Mutating a minibinder against a STAS domain protein

The target is a STAS domain-containing protein from Desulfobacterales, or possibly one domain of it: MRINRDNNTLFLIPDTNLVASQIEQLRDFFLEALTGHPDVSTVILQVDGIDTVDSLGVNLIIGIYRQVTSESKLFKITGAGNKFLKVAAFFHFSALFSISGEEKSR

The starting design is a helical minibinder of 81 residues: QNFFFYPSIFYSNDPKKRKLLREIAKELEKVKSKEELLEFAKKLKEERKKELEELFGKKGAKEFIEQLVGNELKLIALREN

Computed backbone of the complex, before any changes:
């Protein structure tokens, strides 16, 4: 689990699927990252290579979105693969925040 | 609306809520089918009812179980397609 920062953008980079066995560690890590960077204006969850989300994983995503929004910051998801995009469509994530897929060839 | 209840449990620093979430997560990870999900829901109601009610009230405990199980059923169906 990693964070990165570029100017006013904080990147949250999980290295595991967003599933029940990882939820507590992911939640704690991301909330500590938000607390450590109170001055960013944008938070991006990078989900490159992450294909599996269960019910608790969906709640983690919504929970981070609500925390970021409560701080008057913008939340986005990038790097979503096809399986992740199906979940995002089913739960209507694009009605709440920007979500974009993986960049392929270059 | 169906996510309102879940975010509050994730952001609580109450040790009882965190322990309960951890234990529920271990059992949910084992669920791979509708039949296992129904058994998971039954065990959750039978074994965790009082804990959930102490933490969230009777209505809140019922809604937590229903939303968790309902969302997981949808996700299982989505993975099979």
């Amino acid at each position: 689990m990693r964070i990165n920062r570029d100017n006013n953008t904080l990147f949250l980079i999980p290295d595991t699927n967003l599933v029940a066995s990882q939820i507590e560690q992911l939640r704690d890590f991301f909330l500590e990252a938000l607390t450590g960077h109170p001055d960013v204006s944008t938070v991006i969850l990078q989900v490159d290579g992450i294909d599996t989300v269960d019910s608790l994983g969906v709640n983690l995503i919504i929970g981070i979105y609500r925390q970021v929004t409560s701080e008057s910051k913008l939340f986005k998801i990038t790097g979503a693969g096809n399986k992740f995009l199906k979940v995002a469509a089913f739960f209507h994530f694009s009605a709440l925040f920007s979500i974009s897929g993986e960049e392929k060839s270059r | 609306q169906n996510f309102f209840f879940y975010p509050s449990i994730f952001y609580s620093n109450d040790p009882k809520k965190r322990k309960l979430l951890r234990e529920i997560a271990k059992e949910l990870e084992k669920v791979k089918s509708k039949e296992e999900l129904l058994e998971f829901a039954k065990k959750l109601k039978e074994e965790r009812k009082k804990e959930l009610e102490e933490l969230f009230g009777k209505k809140g405990a019922k809604e937590f179980i229903e939303q968790l199980v309902g969302n997981e059923l949808k996700l299982i169906a989505l993975r099979e397609n």

The site has a hydrophobic core formed by target Ile23, Leu31, Leu56, Leu60, Gly63 and Ile64, bordered by Asn59 and the charged Glu24, Arg27 and Asp28. The binder covers it with its first helix and the following loop. Its second helix runs past target Glu24 to Ala20 and Ser21, and its fourth spans target Asp54, Ser55 and a patch made of Val87, Phe90 and Phe91.

All structures here are predicted, and each effect on binding is a computed judgment of the modelled interface, not a measurement. Every candidate is made by mutating the best binder so far, the incumbent, and is compared with it.

The first candidate is Tyr11Phe. This loop tyrosine lies against target Leu31, Gly63 and Ile64 and hydrogen bonds to the Ile64 backbone. The predicted effect is neutral, so the starting design stays. Phenylalanine keeps the Leu31 and Gly63 contacts without the bond, which suggests that the hydroxyl adds little in this pose.

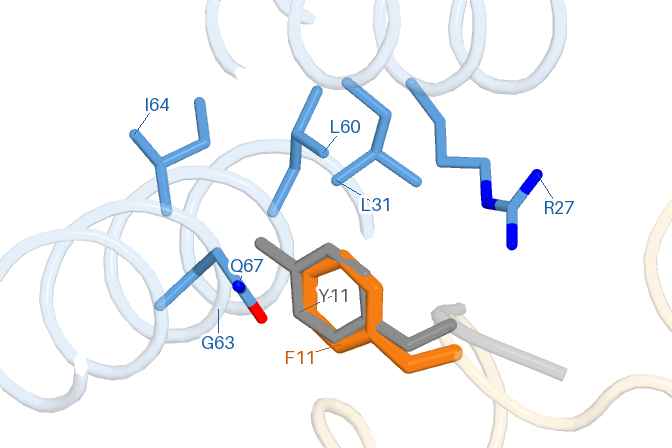
Tyr11Phe, with the old side chain gray, the new one orange and target residues, including Leu31, Gly63 and Ile64, blue. Each close-up shows one of several predicted models, with close polar atoms joined by dashes; only those that persist from model to model count as bonds in the text.

Ala25Leu enlarges a second-helix residue that rests on target Ala20. It scores far below the incumbent. The binder can no longer be placed reliably; a likely explanation is that the helix sits too close to the target to admit a leucine.

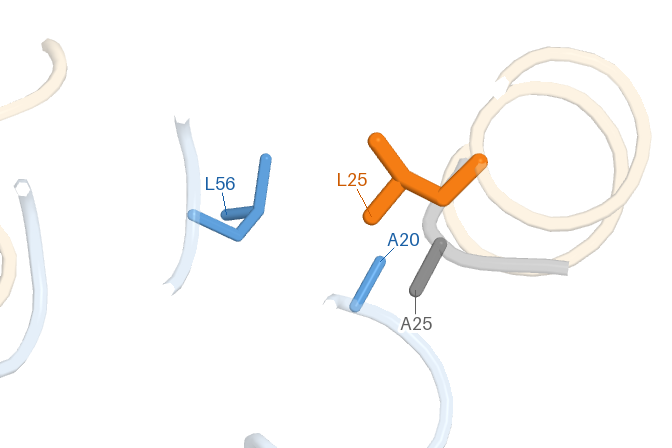
Ala25Leu beside target Ala20 and Leu56.

Tyr6Phe removes the hydroxyl from a first-helix residue lying against target Asn59. Predicted binding is essentially unchanged, and the mutation is not kept. The new ring only grazes target Asn59 and Arg66, so this hydroxyl appears dispensable.

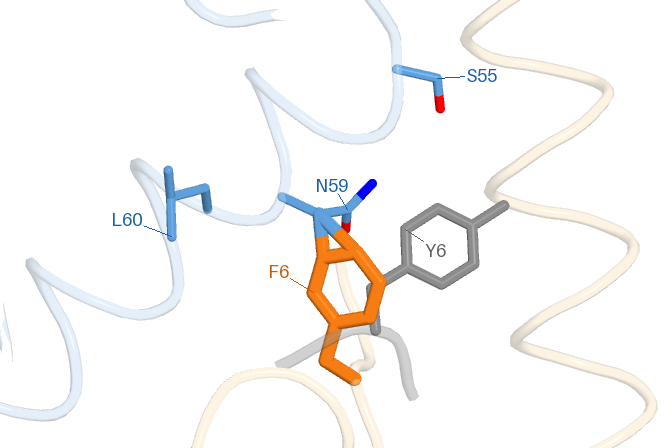
Tyr6Phe with target Ser55, Asn59 and Leu60.

Leu78Phe alters a fourth-helix leucine seated on target Val87 and Phe90. The change is computed to be unfavorable. Phenylalanine loses Phe90 and merely brushes target Lys86 and Val87. A flat, rigid ring probably fits this spot less well than a branched side chain, despite offering more hydrophobic surface.

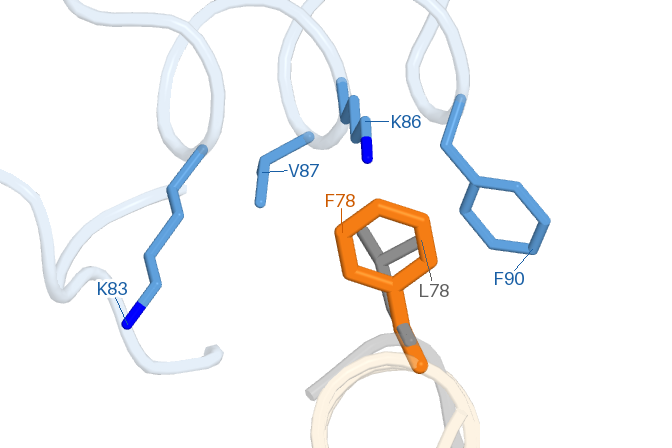
Leu78Phe near target Lys86, Val87 and Phe90.

Phe5Pro replaces a loop residue just before the first helix that has no stable contact with the target. The predicted effect is positive, and this candidate becomes the incumbent. Proline itself only skims target Arg66, but its neighbors rearrange. Binder Pro7 and Ile9 gain backbone hydrogen bonds to target Asn59, and Ile9 gains another to target Arg27. Meanwhile, binder Phe10 leaves target Ile23 and Asn59, and binder Tyr11 loses its bond to target Ile64. Proline restricts the backbone, so it may act by reseating the helix.

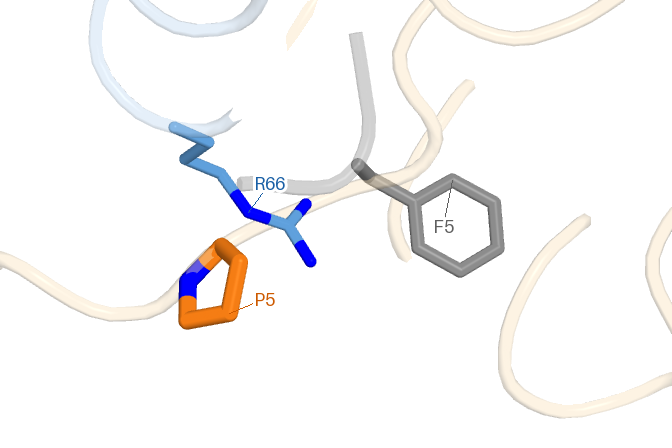
Phe5Pro near target Arg66, with the old binder laid onto the new pose.

Tyr6Leu, made with Pro5 in place, trades the ring resting on target Asn59 for a smaller aliphatic group. It is predicted to weaken binding. Leucine hardly reaches Asn59, and the newly gained backbone bonds of binder Pro7 and Ile9 disappear. The ring may help support this particular seating of the helix.

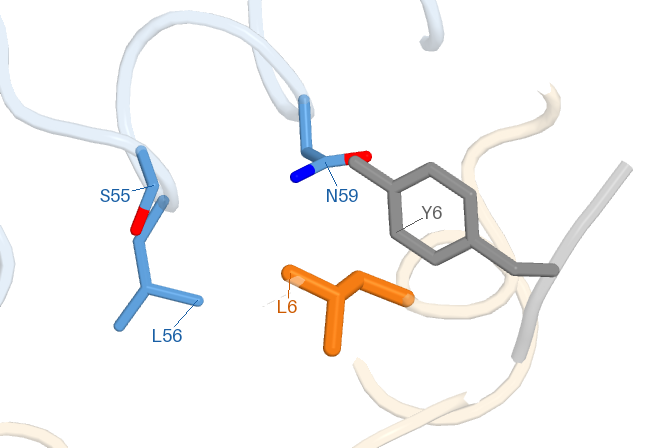
Tyr6Leu with target Ser55, Leu56 and Asn59, the old binder superimposed on the new pose.

Tyr11Phe returns in a setting where the tyrosine touches target Gln67 and hydrogen bonds to the backbones of Gly63 and Gln67. This time the predicted effect is strongly negative. Phenylalanine contacts target Leu31, Leu60, Gly63, Ile64 and Gln67, but the tyrosine's bonds are gone, as are the backbone bonds of binder Pro7 and Ile9. The hydroxyl seems to matter in this arrangement, so a result obtained in one background need not transfer to another.

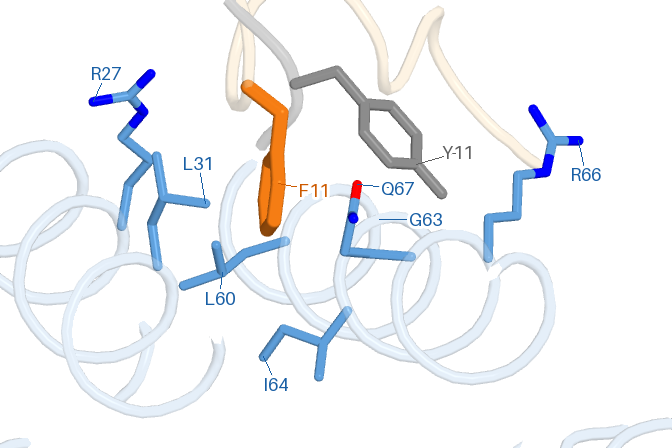
Tyr11Phe among target Leu31, Leu60, Gly63, Ile64 and Gln67.

The next candidate is Pro5Arg/Leu28Tyr/Lys74Arg/Leu75Met. In the binder, Pro5 skims target Arg66, Leu28 sits on target Ala20 and Leu56, Lys74 lies on target Phe90, and Leu75 meets target Asp54, Ser55, Val87 and Phe91. The combination scores below the incumbent. Arg5 finds no lasting partner, Tyr28 adds target Asp54, Arg74 keeps Phe90, and Met75 loses Ser55. Removing the helpful proline could be responsible, but the four effects cannot be separated.

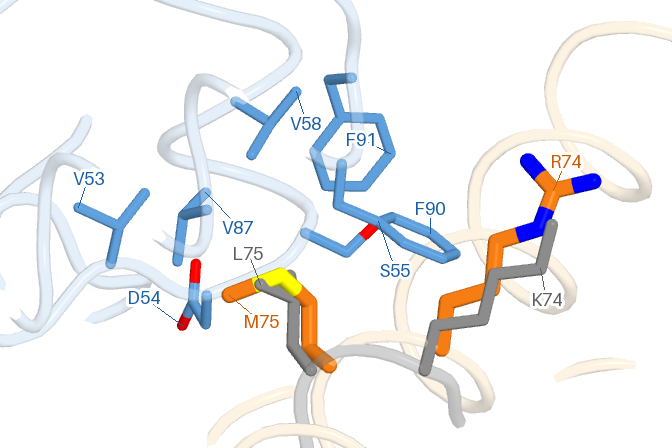
Leu75Met and Lys74Arg with target Asp54, Ser55, Val87, Phe90 and Phe91.

Arg18Asp reverses a charge on the second helix. The arginine forms salt bridges with target Glu24 and Asp28 but sits near the positive target Arg27. The reversal is computed to be favorable and joins Pro5 in a new incumbent. Aspartate pairs with Arg27, although it now lies near the negative Glu24, and binder Ile9 picks up target Leu56. On this surface of mixed charge, complementing Arg27 appears to be worth more than the original bridges.

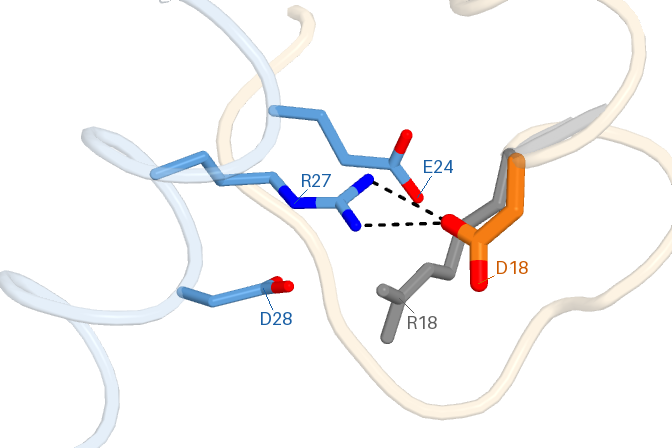
Arg18Asp facing target Glu24, Arg27 and Asp28.

Ser8Lys lengthens a first-helix residue in light contact with target Asn59, Gly63 and Arg66. Binding is predicted to weaken sharply, and no dependable pose emerges. Lysine may be too large for the space, or its charge may be repelled by Arg66.

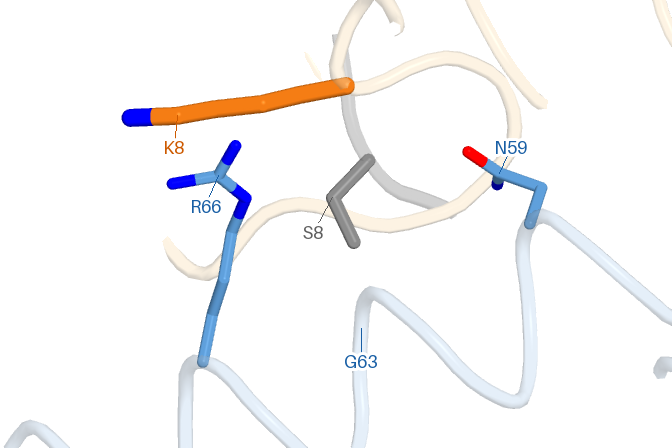
Ser8Lys with target Asn59, Gly63 and Arg66.

Glu29Ala shortens a second-helix side chain that leans on target Ser21. The computed result is highly unfavorable. Alanine touches target Ala20 and Ser21, but binder Leu21 loses target Ile23 and Leu56, and binder Ala25 loses Ala20. The glutamate may therefore help position the whole helix.

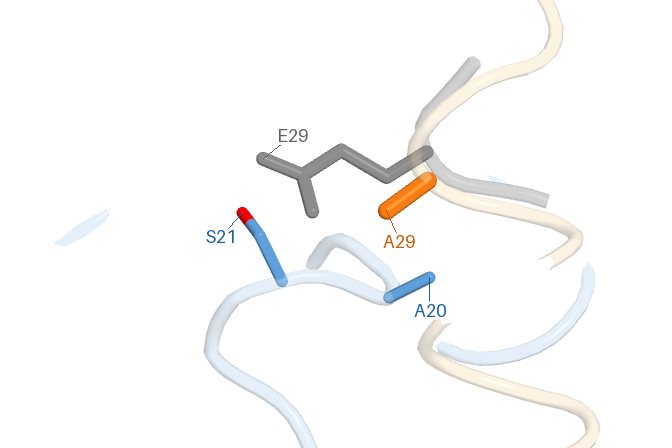
Glu29Ala next to target Ala20 and Ser21.

Tyr11Phe/Ala25Ser/Leu68Ile/Lys74Glu ranges across the interface. Binder Tyr11 now hydrogen bonds to target Arg27, while Ala25 and Lys74 rest on target Ala20 and Phe90, respectively. Binder Leu68 contacts target Ser55 and Leu56, with a backbone bond to Ser55. This candidate scores far below the incumbent. Phe11 reaches target Leu31, Leu60, Gly63 and Ile64, and Ser25 and Glu74 keep their partners, but Ile68 loses the bond and makes only glancing contact. Binder Ile9 also leaves target Leu56, Asn59 and Leu60. Looser packing around Leu56 is a plausible cause, though no single mutation can be blamed.

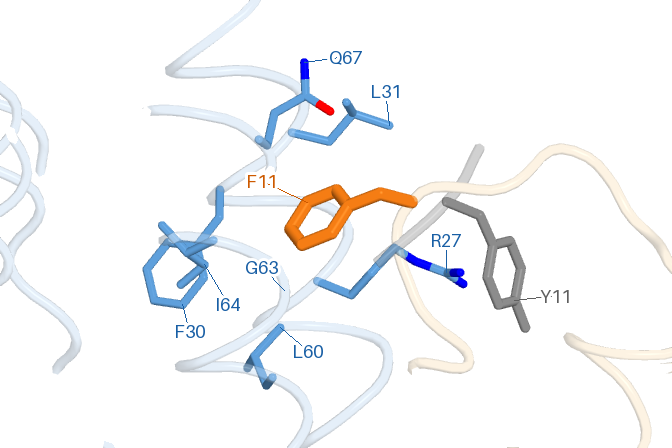
Tyr11Phe with target Arg27, Leu31, Leu60, Gly63 and Ile64.

Tyr6Leu is tried again, now alongside Asp18, with the tyrosine still against target Asn59. The predicted effect is large and negative. No reliable pose remains to inspect, but the result agrees with the idea that the ring supports the incumbent's version of the first helix.

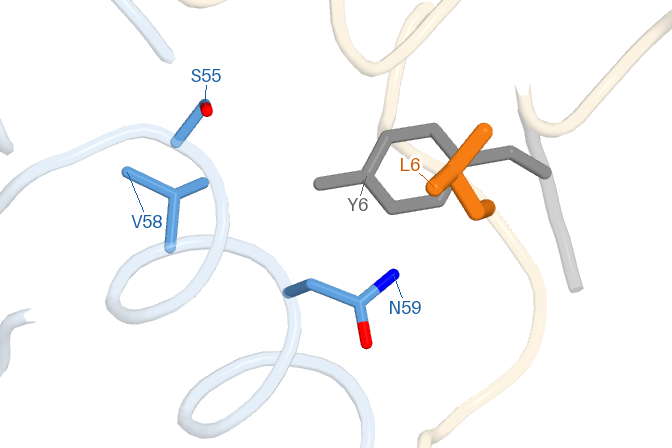
Tyr6Leu beside target Ser55, Val58 and Asn59.

Pro7Ser/Leu21Met/Ala25Leu/Glu72Asn alters three helices. Binder Pro7 has a backbone bond to target Asn59, Leu21 covers target Ile23 and Leu56, Ala25 meets target Ala20, and Glu72 hydrogen bonds to target Ser55 near the like-charged Asp54. Together they are predicted to weaken binding greatly, leaving the binder's placement uncertain. Ala25Leu was very damaging alone and may suffice here, so little can be learned about the others.

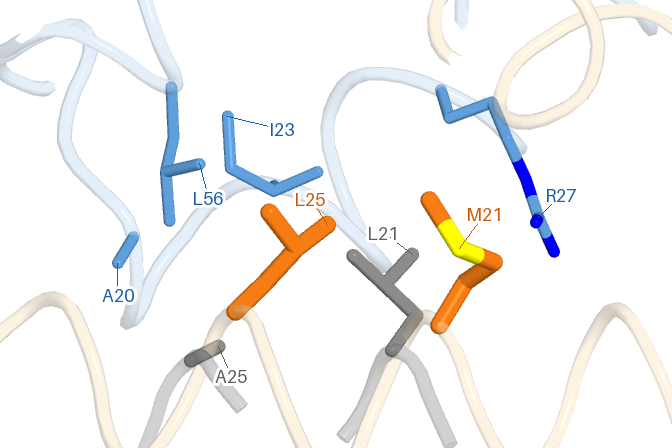
Ala25Leu and Leu21Met with target Ala20, Ile23, Arg27 and Leu56.

Ile9Asp/Tyr11Leu/Asp18Lys/Leu68Ile comes next. Binder Ile9 nestles among target Ile23, Leu56, Asn59 and Leu60, Tyr11 and Asp18 both engage target Arg27, and Leu68 lies on target Ser55 and Leu56. The set is computed to be very unfavorable. Asp9 has no persistent contact, Leu11 touches target Gly63 and Gln67, Lys18 puts a positive charge against Arg27, and Ile68 sits loosely. Charging a hydrophobic contact and turning a salt bridge into a repulsion are both likely costs, though neither is isolated.

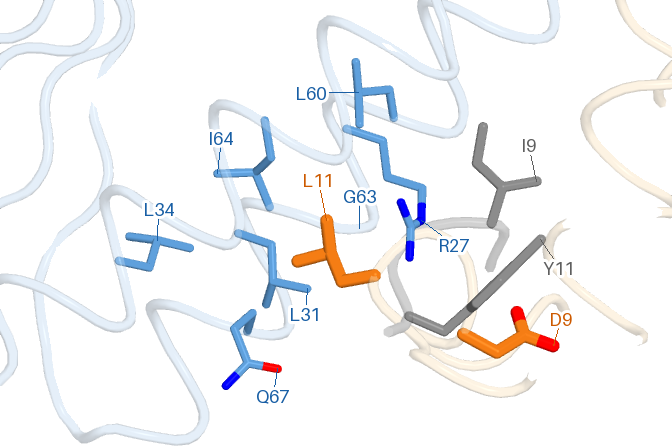
Tyr11Leu and Ile9Asp with target Arg27, Leu31, Leu60, Gly63 and Gln67.

Glu36Asp shortens a third-helix residue that has no regular partner on the target. It scores about level with the incumbent and is not carried forward. Aspartate likewise stays off the target, as expected for a conservative change outside the interface.

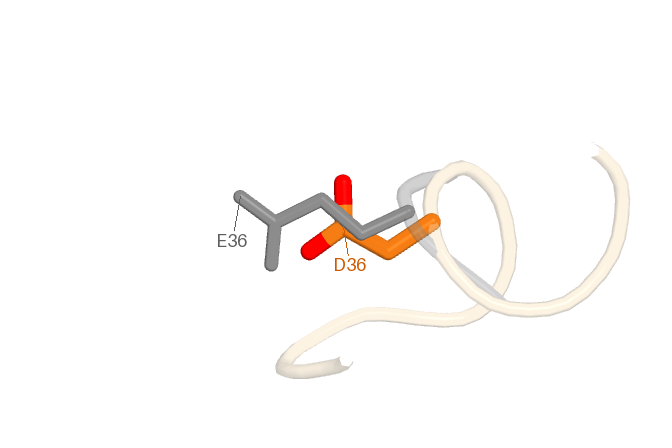
Glu36Asp, with no target residue close enough to be drawn.

Tyr6Leu/Pro7Ala/Tyr11Phe/Lys49Gln revisits the first helix and its loop. Binder Tyr6 rests on target Asn59, Pro7 bonds to it through the backbone, Tyr11 hydrogen bonds to target Arg27, and Lys49 on the third helix has no stable target contact. The combination is predicted to strengthen binding and becomes the incumbent. Leu6 lies on Asn59, Ala7 meets target Asn59 and Ile62, and Gln49 remains off the interface. Phe11 settles among target Arg27, Phe30, Leu31, Leu60, Gly63, Ile64 and Gln67. Binder Phe10 gains target Ile23 and Arg27, while binder Ile9 gives up target Ile23 and Leu56. Since neither Tyr6Leu nor Tyr11Phe ever helped alone, replacing Pro7 may let the helix adopt a seating that suits them, but no candidate tests this separately.

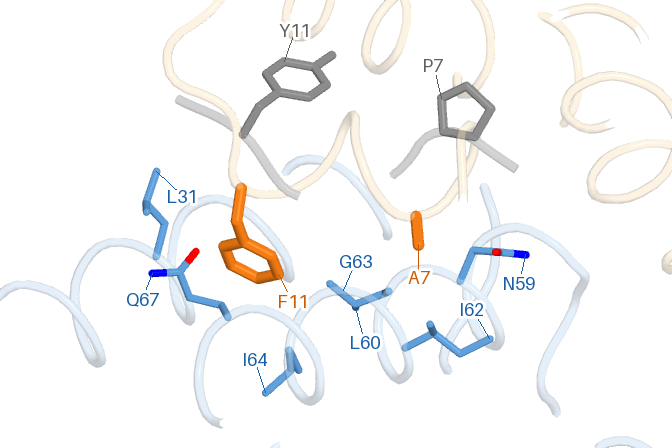
Tyr11Phe and Pro7Ala with target Leu31, Asn59, Leu60, Ile62, Gly63 and Ile64.

This is the best design overall, and it scores far above the start, with a confidently predicted interface. It carries Phe5Pro/Tyr6Leu/Pro7Ala/Tyr11Phe/Arg18Asp/Lys49Gln: QNFFPLASIFFSNDPKKDKLLREIAKELEKVKSKEELLEFAKKLKEERQKELEELFGKKGAKEFIEQLVGNELKLIALREN

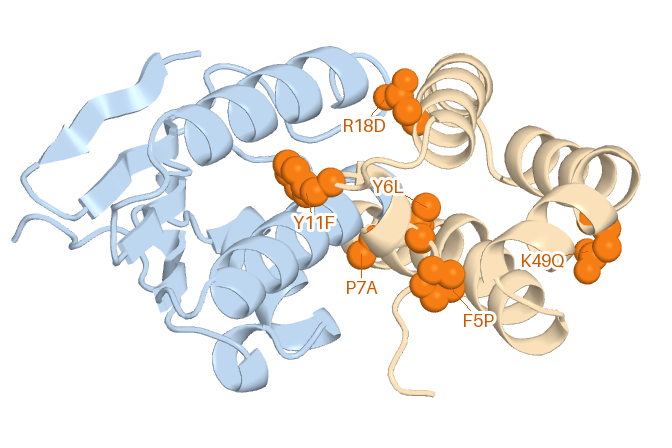
The final complex, with the target pale blue, the binder pale orange and side chains that differ from the start as orange spheres.

The predictions favor a binder that fills the target's hydrophobic core with aromatic rings: Phe10 against target Ile23, Leu56 and Leu60, and Phe11 between target Leu31 and Ile64. Binder positions 5 to 11 are best treated as a unit. Proline helps at 5, whereas Leu6 and Phe11 are favored only in the combination that includes Ala7 and Gln49. Beside the core, an acidic residue at binder position 18 complements target Arg27.

Elsewhere, the predictions favor keeping a small residue at binder position 25 and glutamate at 29, facing target Ala20 and Ser21. The best design also retains leucines at 28 and 68 on target Leu56, and at 75 and 78 on the patch around target Val87, although only position 78 is tested alone. The changes to avoid in the binder are extra bulk at 25, lysine at 8, trimming 29 to alanine and a phenylalanine ring at 78.